Engineer: The target is a serine carboxypeptidase from Neoptera: MHRILILDTLYTQVEAFLADDLQRSVAPWLVEVANNYRLLLYSGQLDIIVAYPLTLNMLKNLEFKDAKEYRKAKRKIWYIGNQPAGYSKSAGNFTEVLVRDAGHIVPYDQPKWAEDLISRFTRNKSF

The starting design is a 64-residue minibinder: MLELRLRFYYFEGDKQIAFVRVEVTPKDAEIQYDSNDDKDSKEFLKIVKKFLKIIKKVLKKAEK

Folding the sequences together gives this model.
């Protein structure tokens, strides 16, 4: 069976001057994880503490085995039934998901949608 | 104030093997570990420990 790691966003409440240092320090660790695990990163759309554009900027610069494919991949709308639950972008073993209408603690704000994203990823289903 | 919260979920296939919640504040660090399986999770713990070392270094650097 494949080893799977699911991770919410790395940053919660940090001062702006520390956010860059945290991203730089964690980057090599995240590369190791992305190269050796099926990795899902998810974040909430309404997260005012860690803005999604900062996460996107980090991912653009991350050099892992699926990075070229990831940068070319299309962002897709993830549906549960007829309802848009968020957006996904996948390449090889790496998937990034933005959960609609969720703040910093995604499983608290959208428990059913969190269960769906985990179930899809662990069962290797598309979003 | 510096505060970091994140969650790690580790699966083999569709079975959750382990869960780690990390909460770090200027005063202390709290780590909660929960394993649902007696099977080997040593590799997962190595990955989490590496992460914690990185975070400790960054937080010490930011210390007043």
């Amino acid at each position: 069976m494949h080893r799977i790691l699911i991770l919410d966003t790395l940053y919660t409440q940090v001062e702006a001057f520390l956010a860059d240092d945290l991203q730089r320090s964690v980057a090599p660790w995240l590369v190791e994880v992305a190269n050796n695990y099926r990795l899902l990163l998810y974040s909430g759309q309404l997260d005012i503490i860690v803005a999604y554009p900062l996460t996107l900027n980090m991912l653009k610069n991350l050099e892992f085995k699926d990075a070229k494919e990831y940068r070319k991949a299309k962002r897709k709308i993830w549906y549960i039934g007829n309802q848009p639950a968020g957006y996904s972008k996948s390449a090889g073993n790496f998937t990034e998901v933005l959960v609609r209408d969720a703040g910093h603690i995604v499983p608290y704000d959208q428990p059913k949608w969190a269960e769906d994203l985990i179930s899809r990823f662990t069962r290797n289903k598309s979003f | 104030m510096l505060e970091l919260r994140l969650r790690f979920y580790y699966f083999e296939g569709d079975k959750q093997i382990a869960f780690v919640r990390v909460e770090v504040t200027p005063k202390d660090a709290e780590i909660q570990y929960d394993s649902n399986d007696d099977k080997d999770s040593k590799e997962f713990l190595k990955i989490v420990k590496k992460f914690l070392k990185i975070i400790k270094k960054v937080l010490k650097k930011a210390e007043k």

Where does it sit?

Analyst: All structures and binding effects here are predicted, not measured. The binder's first strand pairs with the target strand around Ile4 and Ile6, while its helix lies against target Leu22, Val26 and Trp29.

Engineer: In the first trial, does p.Tyr9Val + p.Tyr10Asn + p.Val58Pro increase binding, decrease it or leave it unchanged?

Analyst: Predicted binding decreases, and no reliable pose emerges. The strand tyrosines had covered target Ile6, Arg3 and Tyr37, and Val58 met target Leu22. Smaller side chains may cover less, and proline may disrupt the helix.

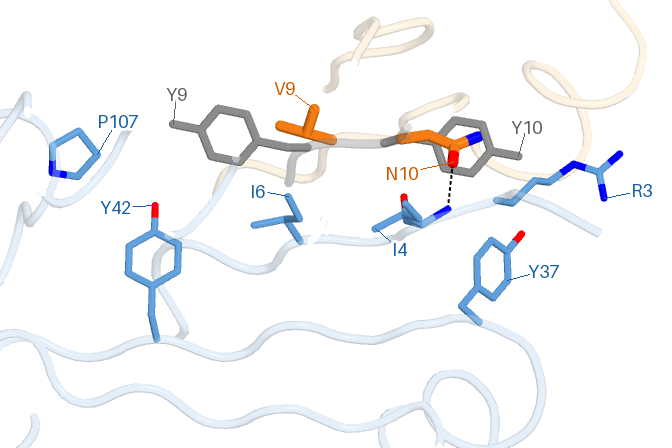
Mutations p.Tyr9Val + p.Tyr10Asn near target Arg3, Ile6 and Tyr37, with old side chains gray, new ones orange and target residues blue. The close-ups each come from a single predicted structure, whose polar contacts are dashed; a bond that most other predictions lack is treated as absent in the text.

Engineer: Is p.Glu3Asp + p.Phe51Val likely to gain or lose affinity?

Analyst: Likely to lose a lot, with the pose left uncertain. Loop residue Glu3 had hydrogen-bonded to target Thr12 and Gln13. Helical Phe51 lay against target Val26 and Trp29, which valine may be too short to reach.

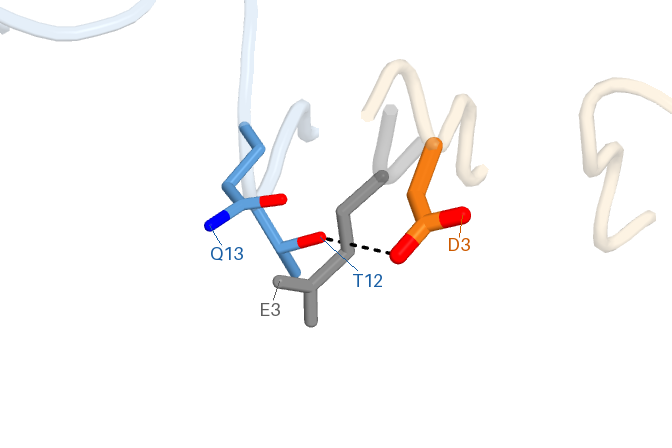
Mutation p.Glu3Asp beside target Thr12 and Gln13.

Engineer: Does p.Glu3Arg + p.Arg7Asn + p.Phe11Thr make the binder less effective?

Analyst: Yes, less effective in the prediction. Arg3 still bonds to target Thr12, but Asn7 gives up the salt bridge to target Asp8. Strand residue Phe11 had contacted target Ile4, Ile6, Ile118 and Thr122; threonine retains only Thr122, probably underfilling that hydrophobic patch.

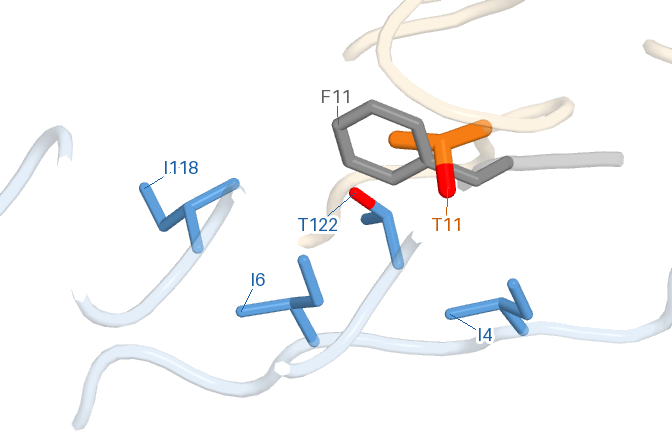
Mutation p.Phe11Thr among target Ile4, Ile6, Ile118 and Thr122.

Engineer: Does p.Glu3Arg + p.Leu6Ala + p.Tyr10Thr reduce affinity?

Analyst: No, predicted affinity seems steady, so the starting design remains the current lead. Arg3 loses the loop's hydrogen bonds, and position 6 makes little contact either way. Thr10 trades packing against target Arg3 and Tyr37 for a hydrogen bond to target Ile4's backbone, which may compensate.

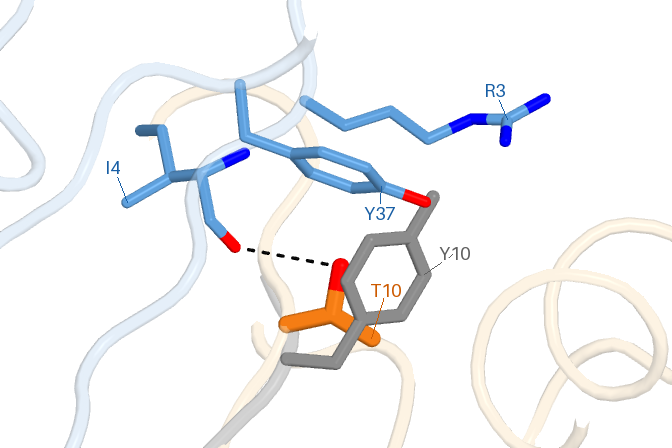
Mutation p.Tyr10Thr near target Arg3, Ile4 and Tyr37.

Engineer: How would you classify the effect of p.Leu4Lys + p.Tyr9Ile + p.Gly13Glu?

Analyst: Decreased binding is predicted. Lys4 reaches target Tyr11, and Glu13 preserves the backbone bond to target His2. However, Ile9 keeps only its backbone bond to target Ile6, and binder Leu2 leaves target Val14 and Leu18. Lost hydrophobic contact may explain it.

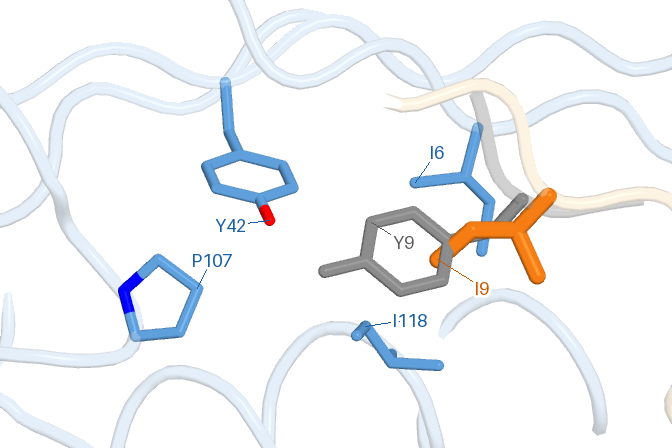
Mutation p.Tyr9Ile near target Ile6, Pro107 and Ile118.

Engineer: Should p.Asp14Trp + p.Ile55Asp + p.Val58Ile gain or lose affinity?

Analyst: It is expected to lose heavily, and cannot be placed confidently. Tryptophan cannot reproduce Asp14's salt bridge to target Arg123. Ile58 stays nonpolar, but Asp55 puts a charge on the helix near target Leu22 and Val26, plausibly a poor match.

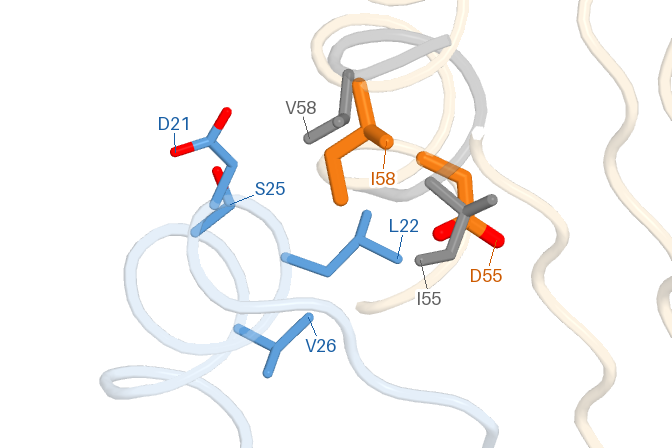
Mutations p.Val58Ile + p.Ile55Asp near target Leu22 and Val26.

Engineer: Does p.Phe11Gln + p.Phe44Tyr + p.Lys50Arg leave the binder less effective?

Analyst: Yes, far less by prediction, with no dependable pose. Glutamine brings a polar group to Phe11's hydrophobic patch, and tyrosine adds a hydroxyl where Phe44 met target Leu5. Either could hurt, whereas arginine retains the charge Lys50 offered target Glu32.

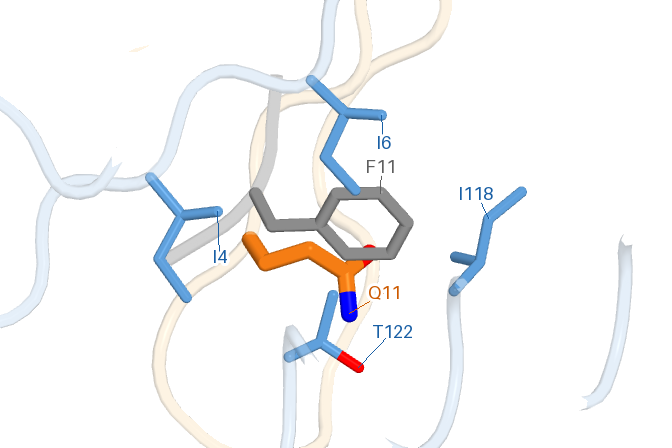
Mutation p.Phe11Gln among target Ile4, Ile6 and Ile118.

Engineer: Does p.Leu2Phe + p.Leu6Ile + p.Phe51Ile lower affinity?

Analyst: Yes, computed affinity seems to fall sharply, and the pose is unresolved. Leu2 had rested on target Val14 and Leu18, while Leu6 made little contact. Both trials replacing Phe51 fare badly, suggesting its ring matters, though neither isolates it.

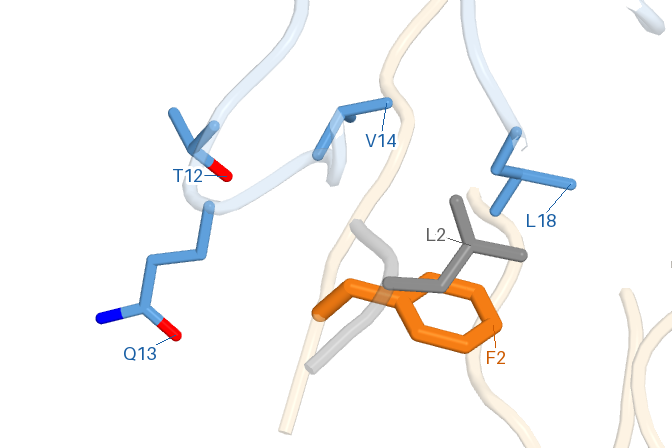
Mutation p.Leu2Phe near target Val14 and Leu18.

Engineer: Is binding increased, decreased or unchanged with p.Leu2His + p.Phe8Met + p.Gly13Ile?

Analyst: Greatly decreased in the prediction, without a trustworthy pose. Histidine makes position 2 more polar, methionine replaces a ring contacting target Leu5, Leu7 and Trp29, and isoleucine may strain the loop beside target His2. Their effects cannot be separated.

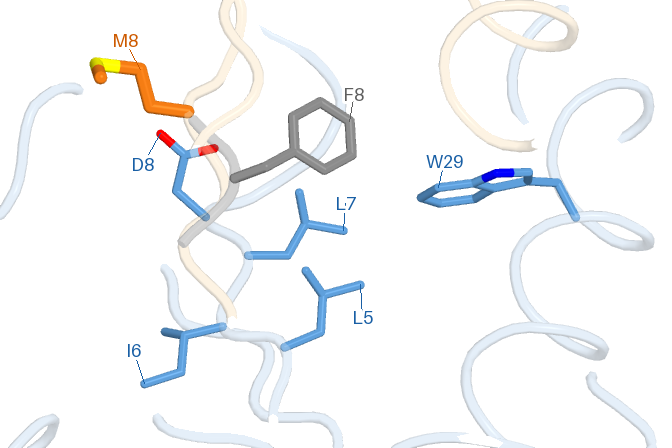
Mutation p.Phe8Met, overlaid on the earlier design's pose, near target Leu5, Leu7 and Trp29.

Engineer: Is p.Glu3Arg + p.Phe8Leu + p.Ile47Leu likely to gain or lose affinity?

Analyst: Likely to gain, and it becomes the current lead. Helical Leu47 adds target Val33 to its contacts with Trp29 and Tyr37, perhaps fitting that nonpolar surface better. Leu8 keeps target Leu5 and Leu7 but leaves Trp29, while Arg3 packs against target Thr12. No single mutation can claim the gain.

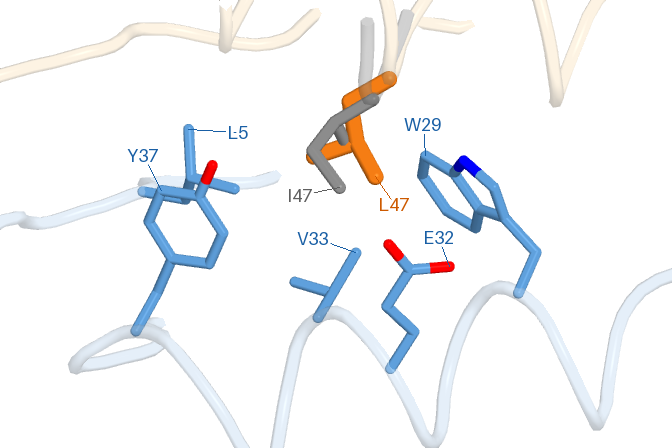
Mutation p.Ile47Leu beside target Trp29, Val33 and Tyr37.

Engineer: Does p.Arg3Lys + p.Phe11Val + p.Glu12Asp render that lead less effective?

Analyst: Yes, it is modelled as less effective. Lys3 and Asp12 only graze the target, where their predecessors met its Thr12 and Met1. Val11 loses target Ile6, Ile118 and the backbone bond to Ile4, suggesting this position needs bulk as well as hydrophobicity.

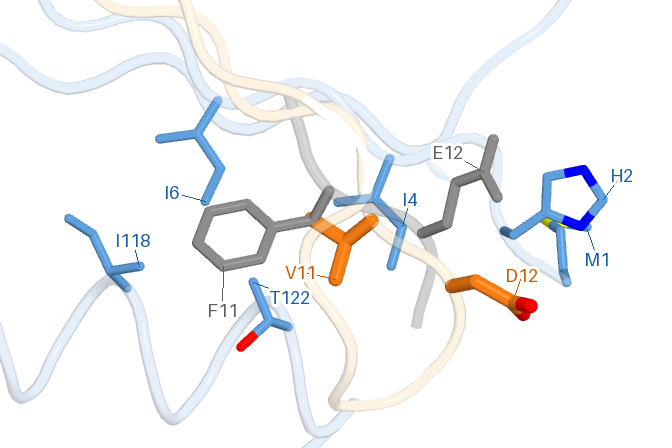
Mutations p.Phe11Val + p.Glu12Asp near target Met1, Ile4 and Ile118.

Engineer: Does p.Leu6Phe + p.Gly13Arg + p.Lys61Arg reduce affinity?

Analyst: No, predicted affinity seems to increase, making this the current lead. Phe6 shifts from target Leu7 and Leu10 to Thr9. Arg13 adds packing to the backbone bond with target His2. Arg61 keeps the salt bridge to target Asp21 and also hydrogen-bonds to Ser25, as arginine's branched tip allows. Any of these could contribute.

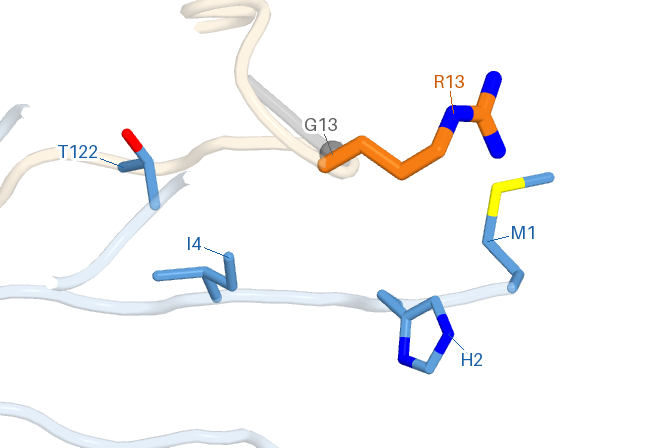
Mutation p.Gly13Arg beside target His2.

Engineer: How do you classify p.Arg13Gln + p.Phe44Leu?

Analyst: Predicted binding is sharply decreased. Gln13 touches target Met1 but loses both interactions with His2, and Leu44 scarcely reaches target Leu5. Binder Leu8 also loses a contact with target Trp29, so the loosening may spread.

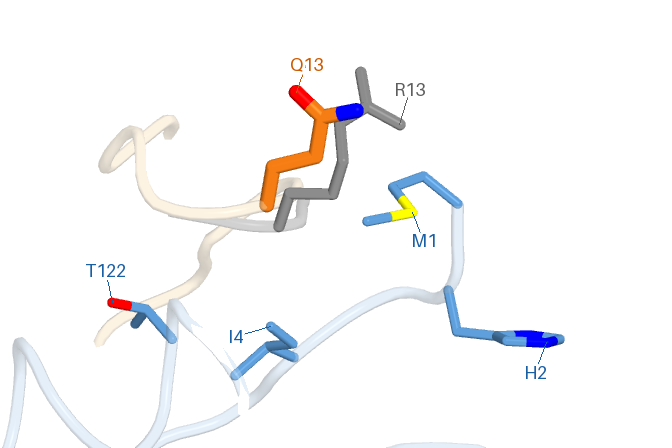
Mutation p.Arg13Gln near target Met1 and His2.

Engineer: Would p.Leu4Ala + p.Glu30Val gain or lose affinity?

Analyst: It is predicted to gain, and becomes the current lead. Ala4 exchanges target Tyr11, Val14 and Leu22 for Thr12. Binder Phe6 now meets target Leu7, and binder Leu8 and Tyr10 meet target Leu5, so the strand may settle better. Position 30, on the third strand, has no lasting target contact either way; the contacts cannot explain its role.

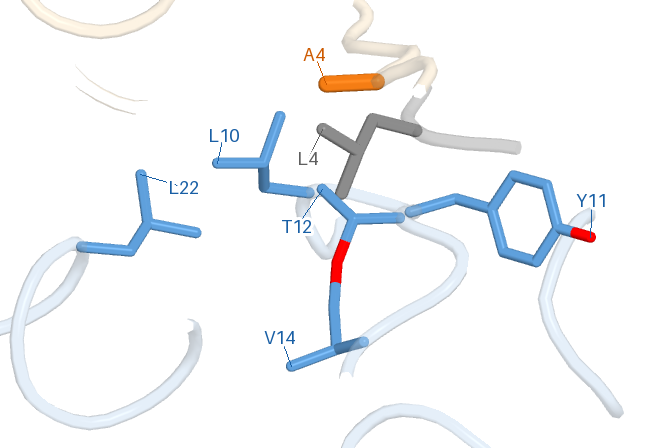
Mutation p.Leu4Ala near target Tyr11, Thr12, Val14 and Leu22.

Engineer: Does p.Phe6Leu + p.Ile54Tyr + p.Val58Leu make the binder less effective?

Analyst: Yes, predicted binding weakens. Leu6 moves from target Leu7 to Trp29, Tyr54 swaps target Val26 for Pro28, and Leu58 keeps target Leu22 but loses Asp21. Binder Phe51 and Ala62 also lose contacts, so the larger helix residues may unseat it.

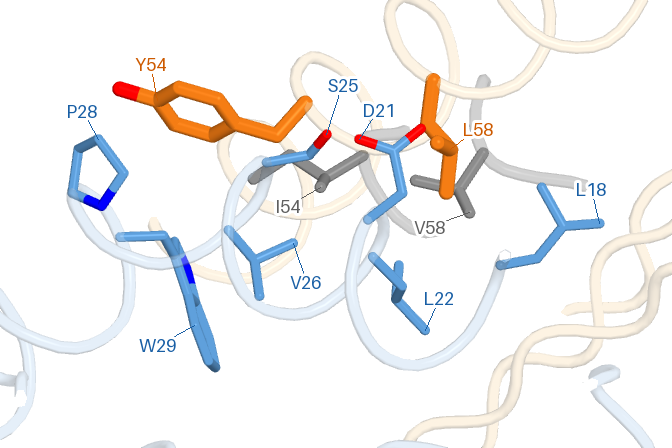
Mutations p.Ile54Tyr + p.Val58Leu near target Leu22, Val26 and Pro28.

Engineer: Does p.Leu2Ile + p.Arg5Asn + p.Phe6Ile lower affinity?

Analyst: Yes, modelled affinity seems to drop steeply. Ile2 gains contact with target Glu15 and Leu18, and position 5 stays marginal. Both Ile6 and binder Phe51 lose their hold on target Leu7, which may account for part of the drop.

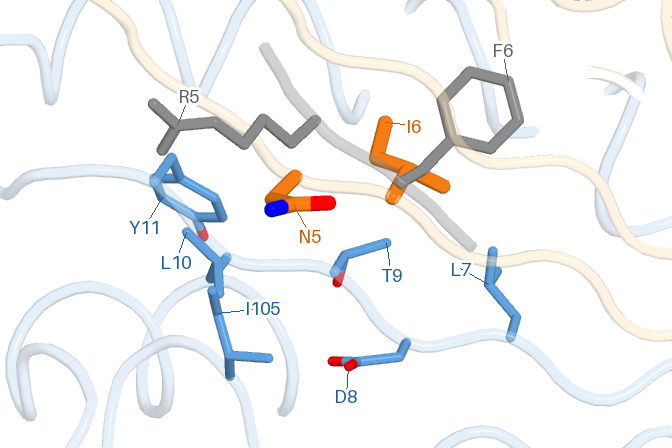
Mutations p.Arg5Asn + p.Phe6Ile near target Leu7, Asp8 and Thr9.

Engineer: Does p.Phe6Pro + p.Tyr10Leu increase binding, decrease it or leave it unchanged?

Analyst: A large decrease is predicted. Pro6 loses target Leu7, and Leu10 exchanges target Arg3 and Leu5 for Tyr37. Since threonine was tolerated at position 10, proline is the stronger suspect: it lacks the backbone NH that strands use for pairing.

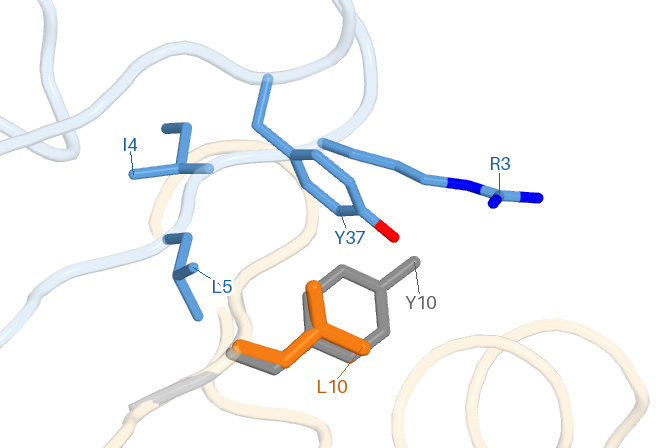
Mutation p.Tyr10Leu near target Arg3, Leu5 and Tyr37.

Engineer: Which design is best overall?

Analyst: The current lead, carrying p.Glu3Arg + p.Leu4Ala + p.Leu6Phe + p.Phe8Leu + p.Gly13Arg + p.Glu30Val + p.Ile47Leu + p.Lys61Arg. It is predicted to bind far better than the start, with a confidently modelled interface: MLRARFRLYYFERDKQIAFVRVEVTPKDAVIQYDSNDDKDSKEFLKLVKKFLKIIKKVLKRAEK

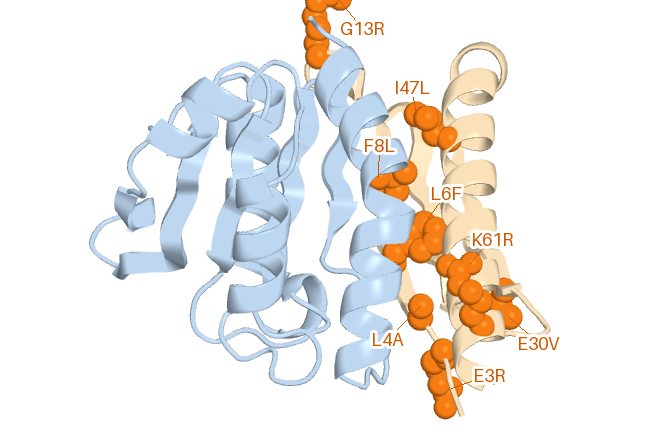
The final complex, with the target pale blue, the binder pale orange and side chains that differ from the start as orange spheres.

Engineer: What does this target want from a binder?

Analyst: The predictions favor a strand whose positions 7, 9, 11 and 13 pair with the backbone of target Asp8, Ile6, Ile4 and His2. Binder Phe11 supplies hydrophobic bulk against target Ile4, Ile6 and Ile118, while binder Phe6, Leu8 and Phe44 cover target Leu5 and Leu7.

Along the helix, they favor nonpolar Leu47, Phe51, Ile54 and Val58 against the target surface spanning Leu22, Val26, Trp29 and Tyr37. Complementary charges line the edges: binder Arg7, Asp14, Glu43, Lys50 and Arg61 meet target Asp8, Arg123, Arg3, Glu32 and Asp21, respectively.

They disfavor smaller or polar replacements for Phe11, losing the ring at 51, charge on the helix's nonpolar face, and proline within the strand or helix. Because every trial combines mutations, these single-position preferences remain inferences.